# Designing a nanobody against a MarR-type protein

The target is an HTH marR-type domain-containing protein from Secundilactobacillus.

Target sequence: MLTTAQLAGMRRFDRNYTYRLGLLAKHVFDTNLSWPEARVLMLIAETAPTSPKTVAAGLALDRSYTSRLINRLMAQSLLTKTPSAEDSRAVILELTTTGKQLNDTLNQLSDQQLRQLLDPLSPEEQQQVFDAIETLNRLLLP

Starting nanobody, numbered sequentially like the target: DVQLQASGGGSVQAGGSLRLSCVASQNLFYGTPLGWYRQVPGSQRERVALIVRGFTEYAGSVEGRFTISRDNAKNSIYLQMNNLKPEDSAVYYCRASESYSYWGQGTQVTVSS

Folding the sequences together gives this model.
């Protein structure tokens, strides 16, 4: 059975790690994107050509909220929206060249953040972190 | 990088079925978009199925006939292909997407009329 101490420890870790990753910041790294906007951009980068339905489902976001995020990204010329050849009422999403460049920048800044966290550790300690992440993924994020 | 190994291709008569498998060398993270693509020589790869956190999407030409699935315990994704048609003949590839795209090795599917 889970103890009060175990639960408190997990809550403390969750709060500290999300703070350490900068998830409380209004914008992602040095970009003009909010975190939800960045996550939409990243998912479109990984799944394009894709649809608003797929983006909303993939991020577990409300459909109308997802549409607002997509529209904000379109207003920044980061993605395009075209009618589907299979269903003219459906739309296809793709990144623009600028959107692809911004996605690459986000990945680079994320890698830099990870290096700041991990580089002070020895190779053995780094391996311990990776092993722990693998365990968490297997047990908590099936 | 994650290595992907696809299998299950072969020859089948129209109306038949095949099941493709793709095994990853490392754990596939929850939320990583996973997909199956196919390519006929001289054409671009076409995505036929996608799965993201349990949500599935199919190309119109295969919807109702193909089913993508995943088994996280086996680090595997599958494509069940039913009611195969000659136009489904292609080399099929699996893909695990994250910040960096990973492609599986292709497996040939040949459907004879």
């Amino acid at each position: 059975m889970l103890t009060t101490a175990q639960l408190a420890g997990m809550r403390r870790f969750d709060r500290n790690y999300t703070y350490r990753l900068g998830l409380l910041a209004k914008h992602v790294f040095d970009t003009n994107l909010s975190w939800p906007e960045a996550r939409v951009l990243m998912l479109i980068a990984e799944t394009a050509p894709t649809s608003p339905k797929t983006v909303a489902a993939g991020l577990a976001l409300d459909r109308s909220y997802t549409s607002r995020l997509i529209n904000r990204l379109m207003a920044q010329s980061l993605l395009t929206k075209t009618p589907s050849a299979e269903d003219s009422r459906a739309v296809i999403l793709e990144l623009t060249t600028t959107g692809k460049q911004l996605n690459d920048t986000l990945n680079q800044l994320s890698d830099q953040q990870l290096r700041q966290l991990l580089d002070p550790l020895s190779p053995e300690e780094q391996q311990q972190v990776f092993d722990a992440i693998e365990t968490l993924n297997r047990l908590l994020l099936p | 990088d994650v290595q992907l190994q696809a299998s299950g291709g072969g020859s089948v008569q129209a109306g038949g079925s095949l099941r493709l498998s793709c095994v990853a060398s490392q754990n596939l993270f929850y939320g990583t978009p996973l997909g199956w693509y196919r390519q006929v020589p001289g054409s671009q790869r076409e995505r036929v199925a996608l799965i993201v956190r349990g949500f599935t999407e199919y190309a119109g030409s295969v919807e109702g006939r193909f089913t993508i699935s995943r088994d996280n315990a086996k680090n595997s994704i599958y494509l069940q292909m039913n009611n195969l048609k000659p136009e489904d003949s292609a080399v099929y590839y699996c893909r695990a997407s994250e910040s960096y795209s990973y492609w599986g090795q292709g497996t040939q599917v040949t459907v004879s009329s």

All structures and outcomes below are computed by a structural model, and none has been verified by experiment.

## The three binding loops

What does Y30N/E57D/S99T/Y100D do across the three CDRs? It is predicted to impair binding. Binder residue 30 leaves target L141 for P142, hydrogen bonding to its backbone. The shorter D57 loses the hydrogen bond that E57 made to target T54, a plausible cost, though no swap is isolated. Binder T99 still only grazes target N107, and D100 gives up a faint contact with target D111.

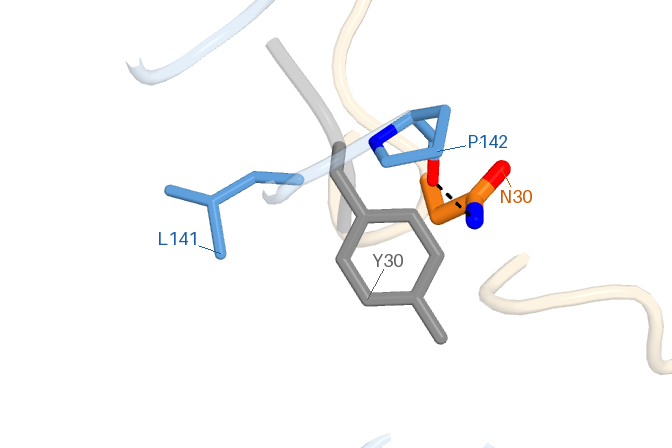
Y30N beside target L141 and P142, with the old side chain gray, the new one orange and target residues blue. Here and below, any dashes link polar atoms that lie close in one sampled model; the description keeps to bonds found in a majority of the models.

How does V52L fare in CDR2? It is predicted to be tolerated, with no real gain. Leucine keeps valine's contact with target G58 and also reaches target L43, while binder F55 loses touch with target K53. The two changes may cancel, and valine stays.

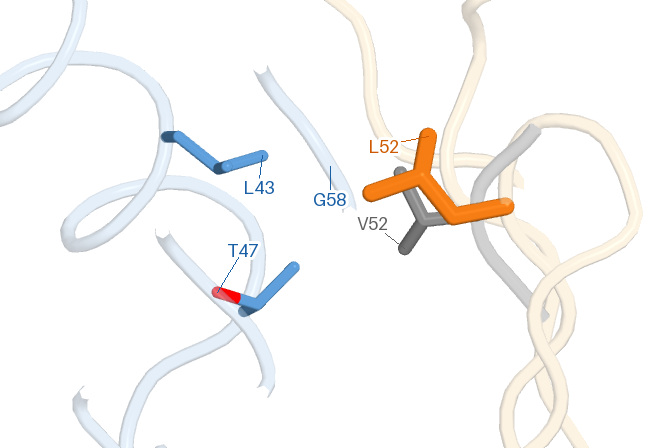
V52L with target L43, T47 and G58.

What follows from Y100I in CDR3? The modelled interaction is about as strong as before. The tyrosine only brushes target D111 and isoleucine makes no lasting contact, so there seems little to lose in this design. Y100 remains.

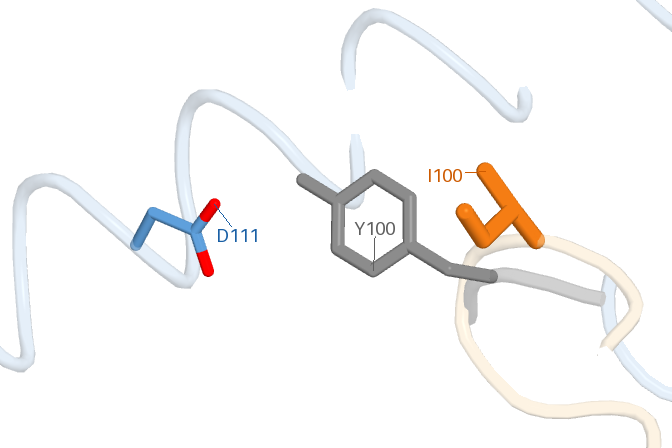
Y100I with target D111.

And Y30V, in CDR1? The score is essentially level, so the swap is left behind. Valine only skims target L141 and P142, where tyrosine rested against L141. Binder P33 and R53 gain contacts around target L43, G58 and A60, while the binder loses others at target N137 and E46. Contacts appear to be redistributed without net benefit.

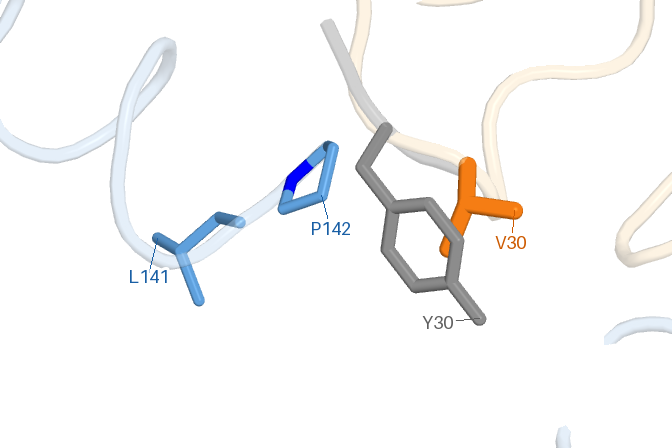
Y30V with target L141 and P142.

What happens with E98N in CDR3? The variant is superior by the score and becomes the working design. Both side chains make only glancing contact with target E46, so contacts do not explain the gain. Removing a negative charge near that glutamate may ease repulsion.

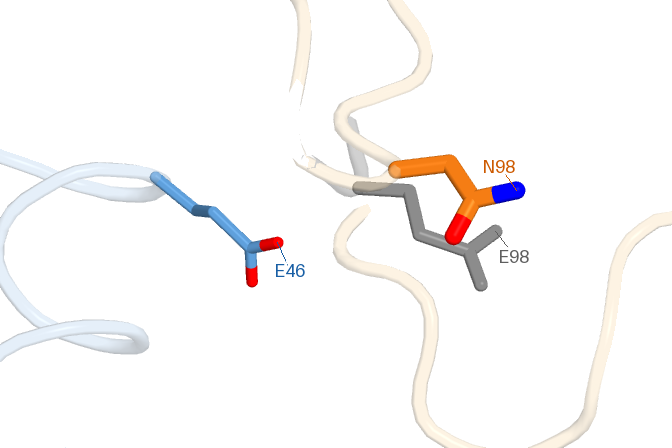
E98N with target E46.

## The target's helical surfaces

Does F55H in CDR2 make a difference? Predicted binding hardly moves, and F55 stays. Histidine lies against target T54 and A57 as phenylalanine did, but no longer meets K53. A smaller, more polar ring seems sufficient here.

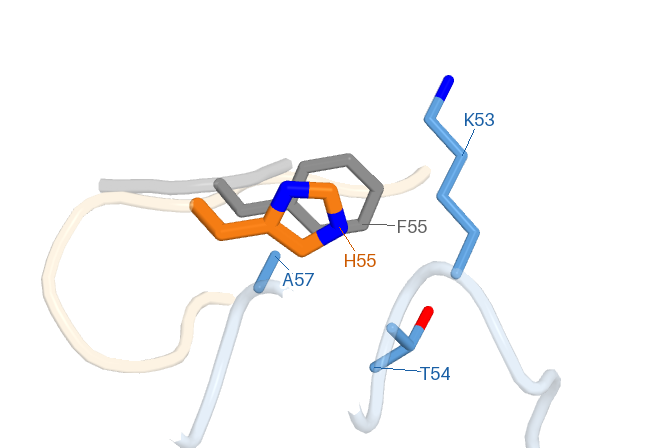
F55H with target K53, T54 and A57.

What comes of F29Y/L50Q/V52P/S97I? The set is predicted to be severely damaging. The model cannot place this variant reliably, so its contacts are unknown. In the working design, binder F29 touches target I133 and N137, L50 covers T47, V52 meets G58, and S97 hydrogen bonds to the backbone of E46. Added polarity at 50, a backbone-constraining proline at 52 or bulk at 97 could each contribute.

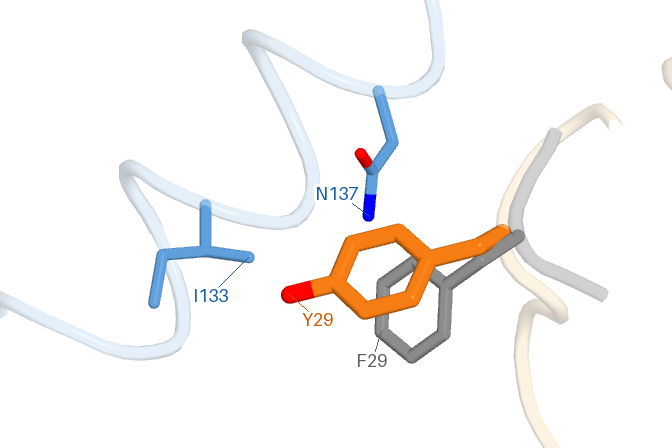
F29Y near target I133 and N137, with the variant laid onto the earlier design's pose.

How does the binder respond to N27H/Y30D/R53H/S97F? The modelled interaction gets much weaker, and no dependable pose emerges. Binder N27 had only brushed target E134 and N137, but Y30 had rested on L141, and R53 and S97 had hydrogen bonded to the backbones of G58 and E46. Histidine may lack arginine's reach, and phenylalanine may crowd position 97, but the effects cannot be separated.

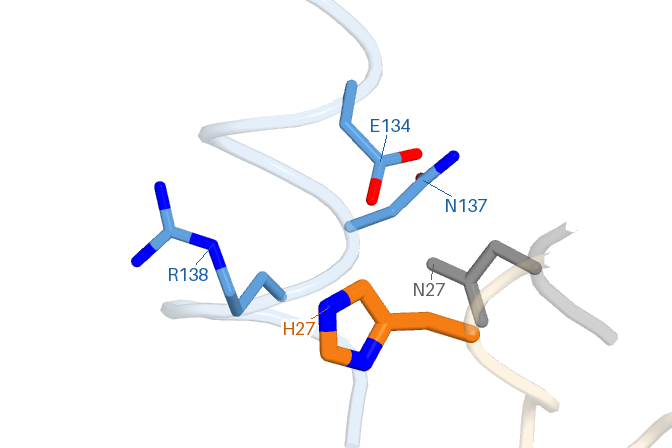
N27H with target E134, N137 and R138.

What about V52L/E57S/N98H/S99Y, spanning CDR2 and CDR3? This variant is inferior by the score. Binder L52 again reaches target L43, and H98 only grazes target E46. Y99 meets target N107 and hydrogen bonds to D111, but the main-chain bond from residue 99 to E46 is gone. Binder S57 gives up the bond to target T54, and F29 leaves target I133. The new contacts apparently do not repay these losses.

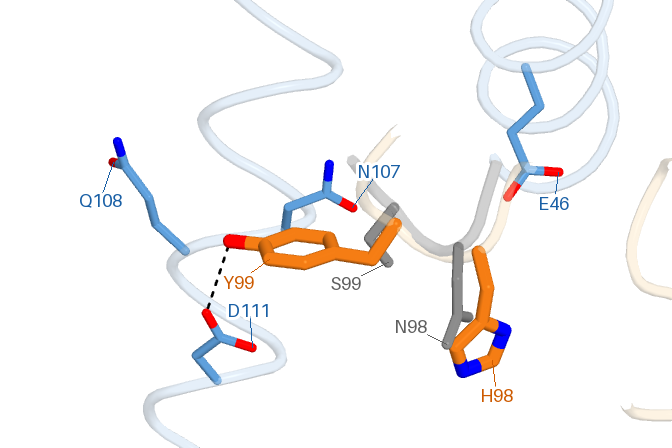
S99Y and N98H with target E46, N107, Q108 and D111.

## Around target E46 and G58

What is the effect of S97K alone, in CDR3? It is predicted to impair binding. Lysine still touches target E46, but loses serine's hydrogen bond to its backbone and forms no salt bridge despite the opposite charge. A long side chain may simply fit poorly here.

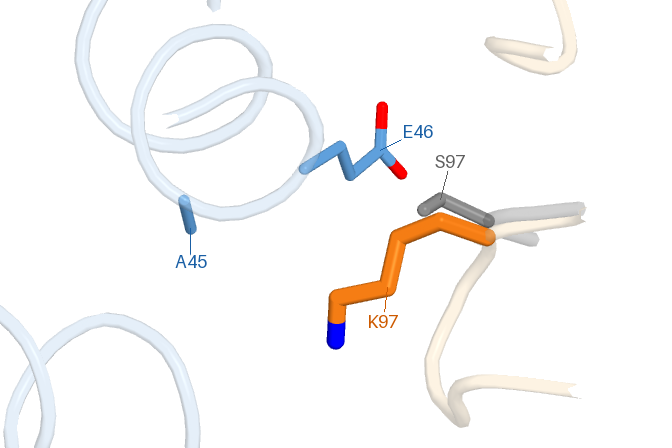
S97K with target A45 and E46.

How does R53Y turn out in CDR2? The modelled interaction gets weaker. Tyrosine lies against target G58 and hydrogen bonds to target R39, but arginine's bond to the G58 backbone disappears, as does binder F29's contact with target I133. Arginine's long reach and hydrogen-bond donors probably suit that backbone site better.

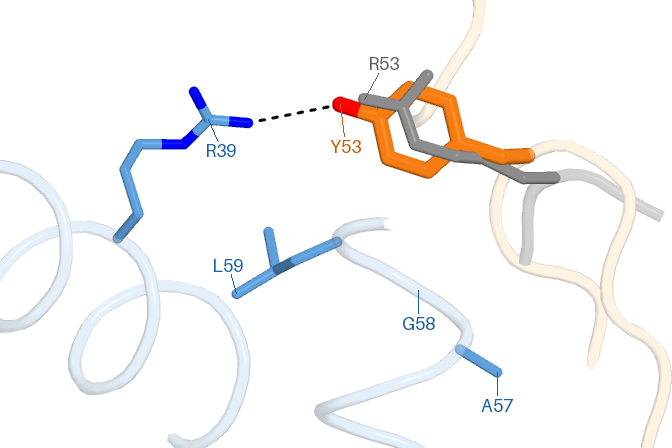
R53Y with target R39, A57, G58 and L59.

What does Y30N/F55H/S97A/S99G bring? It is predicted to be advantageous, and all four swaps enter the working design. Binder N30 rests on target P142 instead of L141. H55 keeps the contacts with target K53, T54 and A57 and adds a hydrogen bond to T54. A97 stays against target E46 without serine's hydrogen bond, so that bond appears dispensable.

The main chain of binder G99 bonds to target N107 as well as E46, and the unchanged Y100 now lies against N107 and hydrogen bonds to target D111. Binder F29 and P33 lose their contacts with target I133 and E46, respectively. Smaller residues may let CDR3 settle closer, but no single swap can take the credit, and F55H alone made no difference earlier.

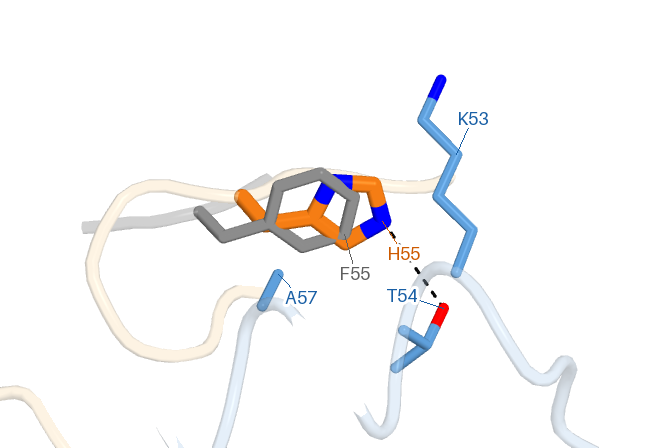
F55H with target K53, T54 and A57.

## CDR1, CDR3 and the rim

What changes with G54D in CDR2? It is predicted to be neutral and is not kept. Neither residue holds a contact with the target, so the added charge probably has little to act on.

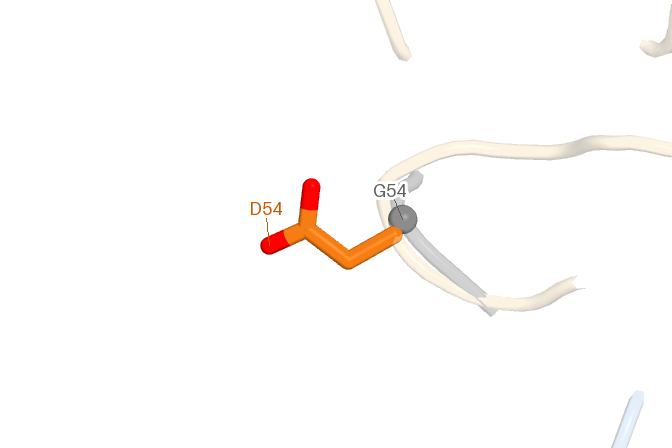
G54D, with no target residue close enough to draw.

Does T32V in CDR1 matter? The score stays about the same, and T32 remains. Threonine and valine are alike in shape and neither engages the target, so the hydroxyl seems unimportant to the interface.

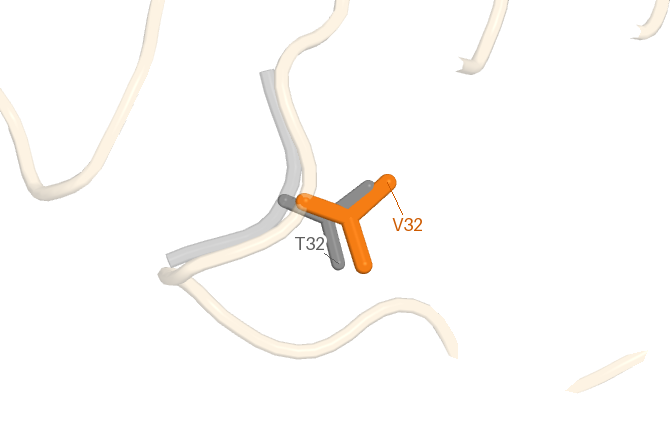
T32V, with no target residue close enough to draw.

Where does F29L/L50H/R95P/Y100M lead? It is predicted to impair binding severely, leaving no trustworthy pose. In the working design, binder F29 lies against target N137 and L141, and L50 against T47. Binder R95 hydrogen bonds to the backbone of target E46, and Y100 to D111. Proline and methionine cannot reproduce those side-chain bonds, and proline may distort the base of CDR3, though any of the four swaps could contribute.

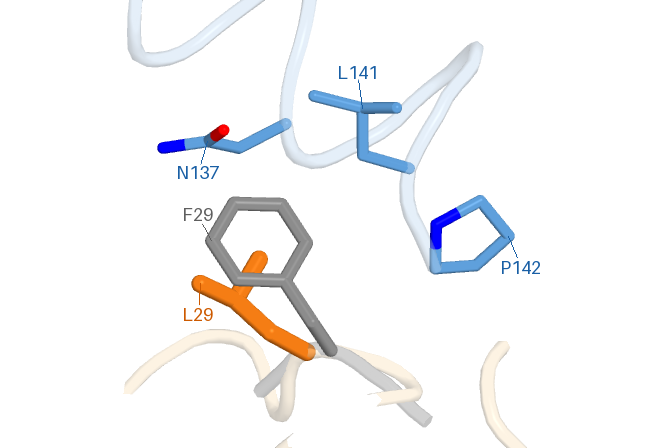
F29L with target N137, L141 and P142.

What does G99E do in CDR3? The swap is predicted to be damaging. Glycine's main-chain bonds to target E46 and N107 fade to glancing contacts, and binder Y100 loses both N107 and D111. Glutamate probably hinders the loop's close approach, and it adds negative charge near two acidic target residues.

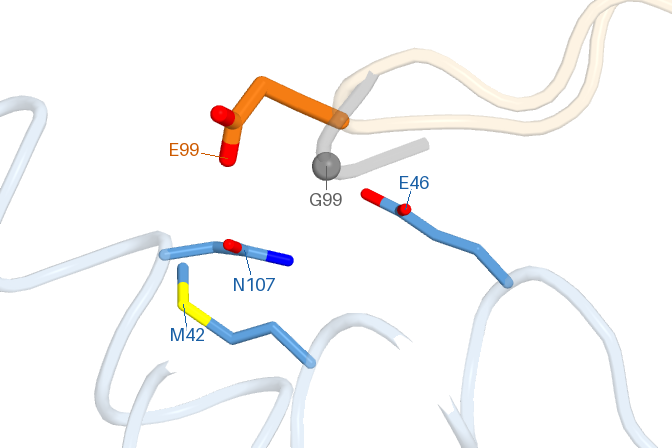
G99E with target M42, E46 and N107.

How does F29I/N30W/P33R/V52T fare? It is far inferior by the score. The pose shifts, and several bonds form: binder R33 makes a salt bridge with target E46, W30 bonds to the backbone of target L141, and R47 and R95 bond to target T50 and A45. However, binder I29 and T52 lose hold of the target, R53 and H55 lose their bonds to target G58 and T54, and the binder's own E46 comes near the like-charged target E86. The new bonds seem a poor trade for the disrupted CDR2 fit.

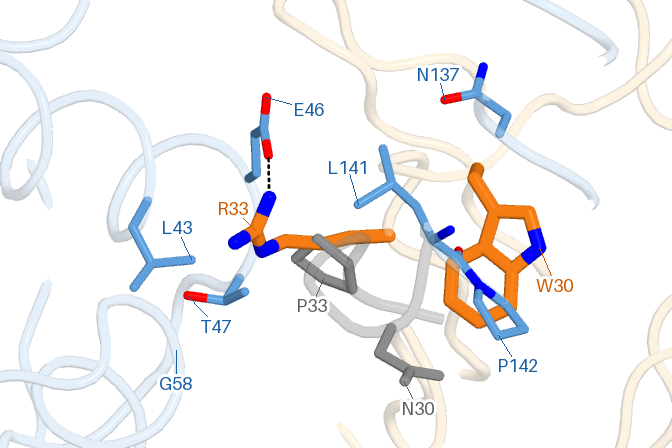
P33R and N30W with target L43, E46, T47, G58, N137, L141 and P142.

And L34M, in CDR1? It is predicted to be tolerated but brings no benefit, so L34 stays. Both side chains are hydrophobic, and neither makes steady contact with the target.

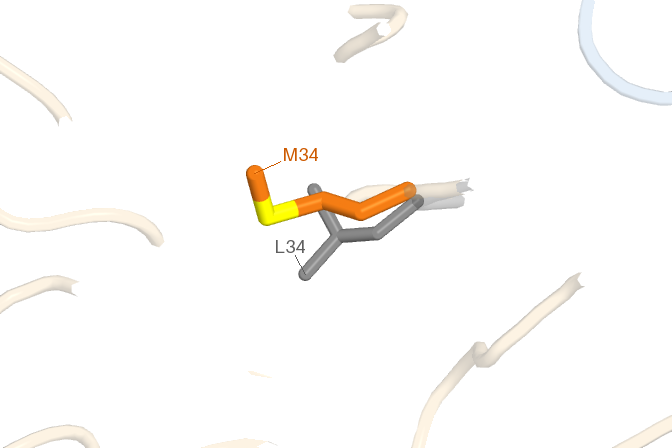
L34M, with no target residue close enough to draw.

## The whole interface

The best design overall carries Y30N/F55H/S97A/E98N/S99G. It is superior to the starting nanobody by the score, and its interface is modelled with confidence.

Final sequence: DVQLQASGGGSVQAGGSLRLSCVASQNLFNGTPLGWYRQVPGSQRERVALIVRGHTEYAGSVEGRFTISRDNAKNSIYLQMNNLKPEDSAVYYCRAANGYSYWGQGTQVTVSS

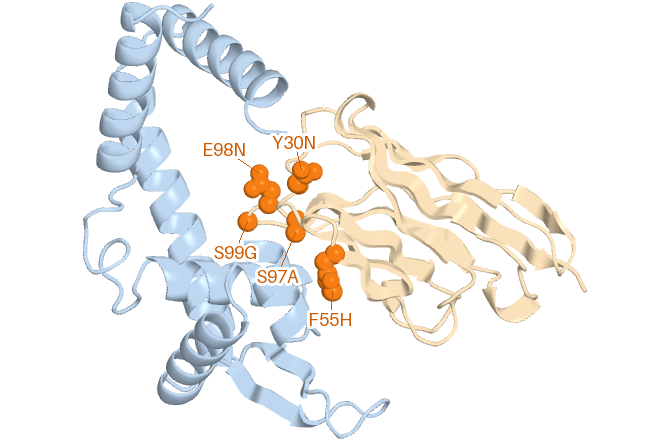
The final complex, with the target pale blue, the binder pale orange and the side chains that differ from the start as orange spheres.

Around target E46, N107 and D111, the predictions favor a CDR3 that can approach closely: small residues at binder 97 and 99 and a neutral one at 98. Binder R95 bonds to the backbone of target E46, and in this arrangement Y100 reaches target D111.

Along target S51 to A60, they favor arginine at binder 53 for the G58 backbone, a histidine or phenylalanine ring at 55, and valine or leucine at 52. Glutamate at binder 57 bonds to target S51 and T54, although shorter replacements were tried only in combinations.

Binder P33 and L50 supply nonpolar contact with target T47, while framework R47 bonds to the backbone of target T47 and P49. Near the target's C-terminus, binder F29 lies against N137 and L141, and position 30 accepts varied side chains. Conservative swaps at binder 32 and 34, and aspartate at 54, make little difference.

The predictions argue against lysine at binder 97, glutamate at 98 or 99 and tyrosine at 53. They also suggest caution with prolines at 52 or 95, and with changing several established contacts at once to gain a new bond.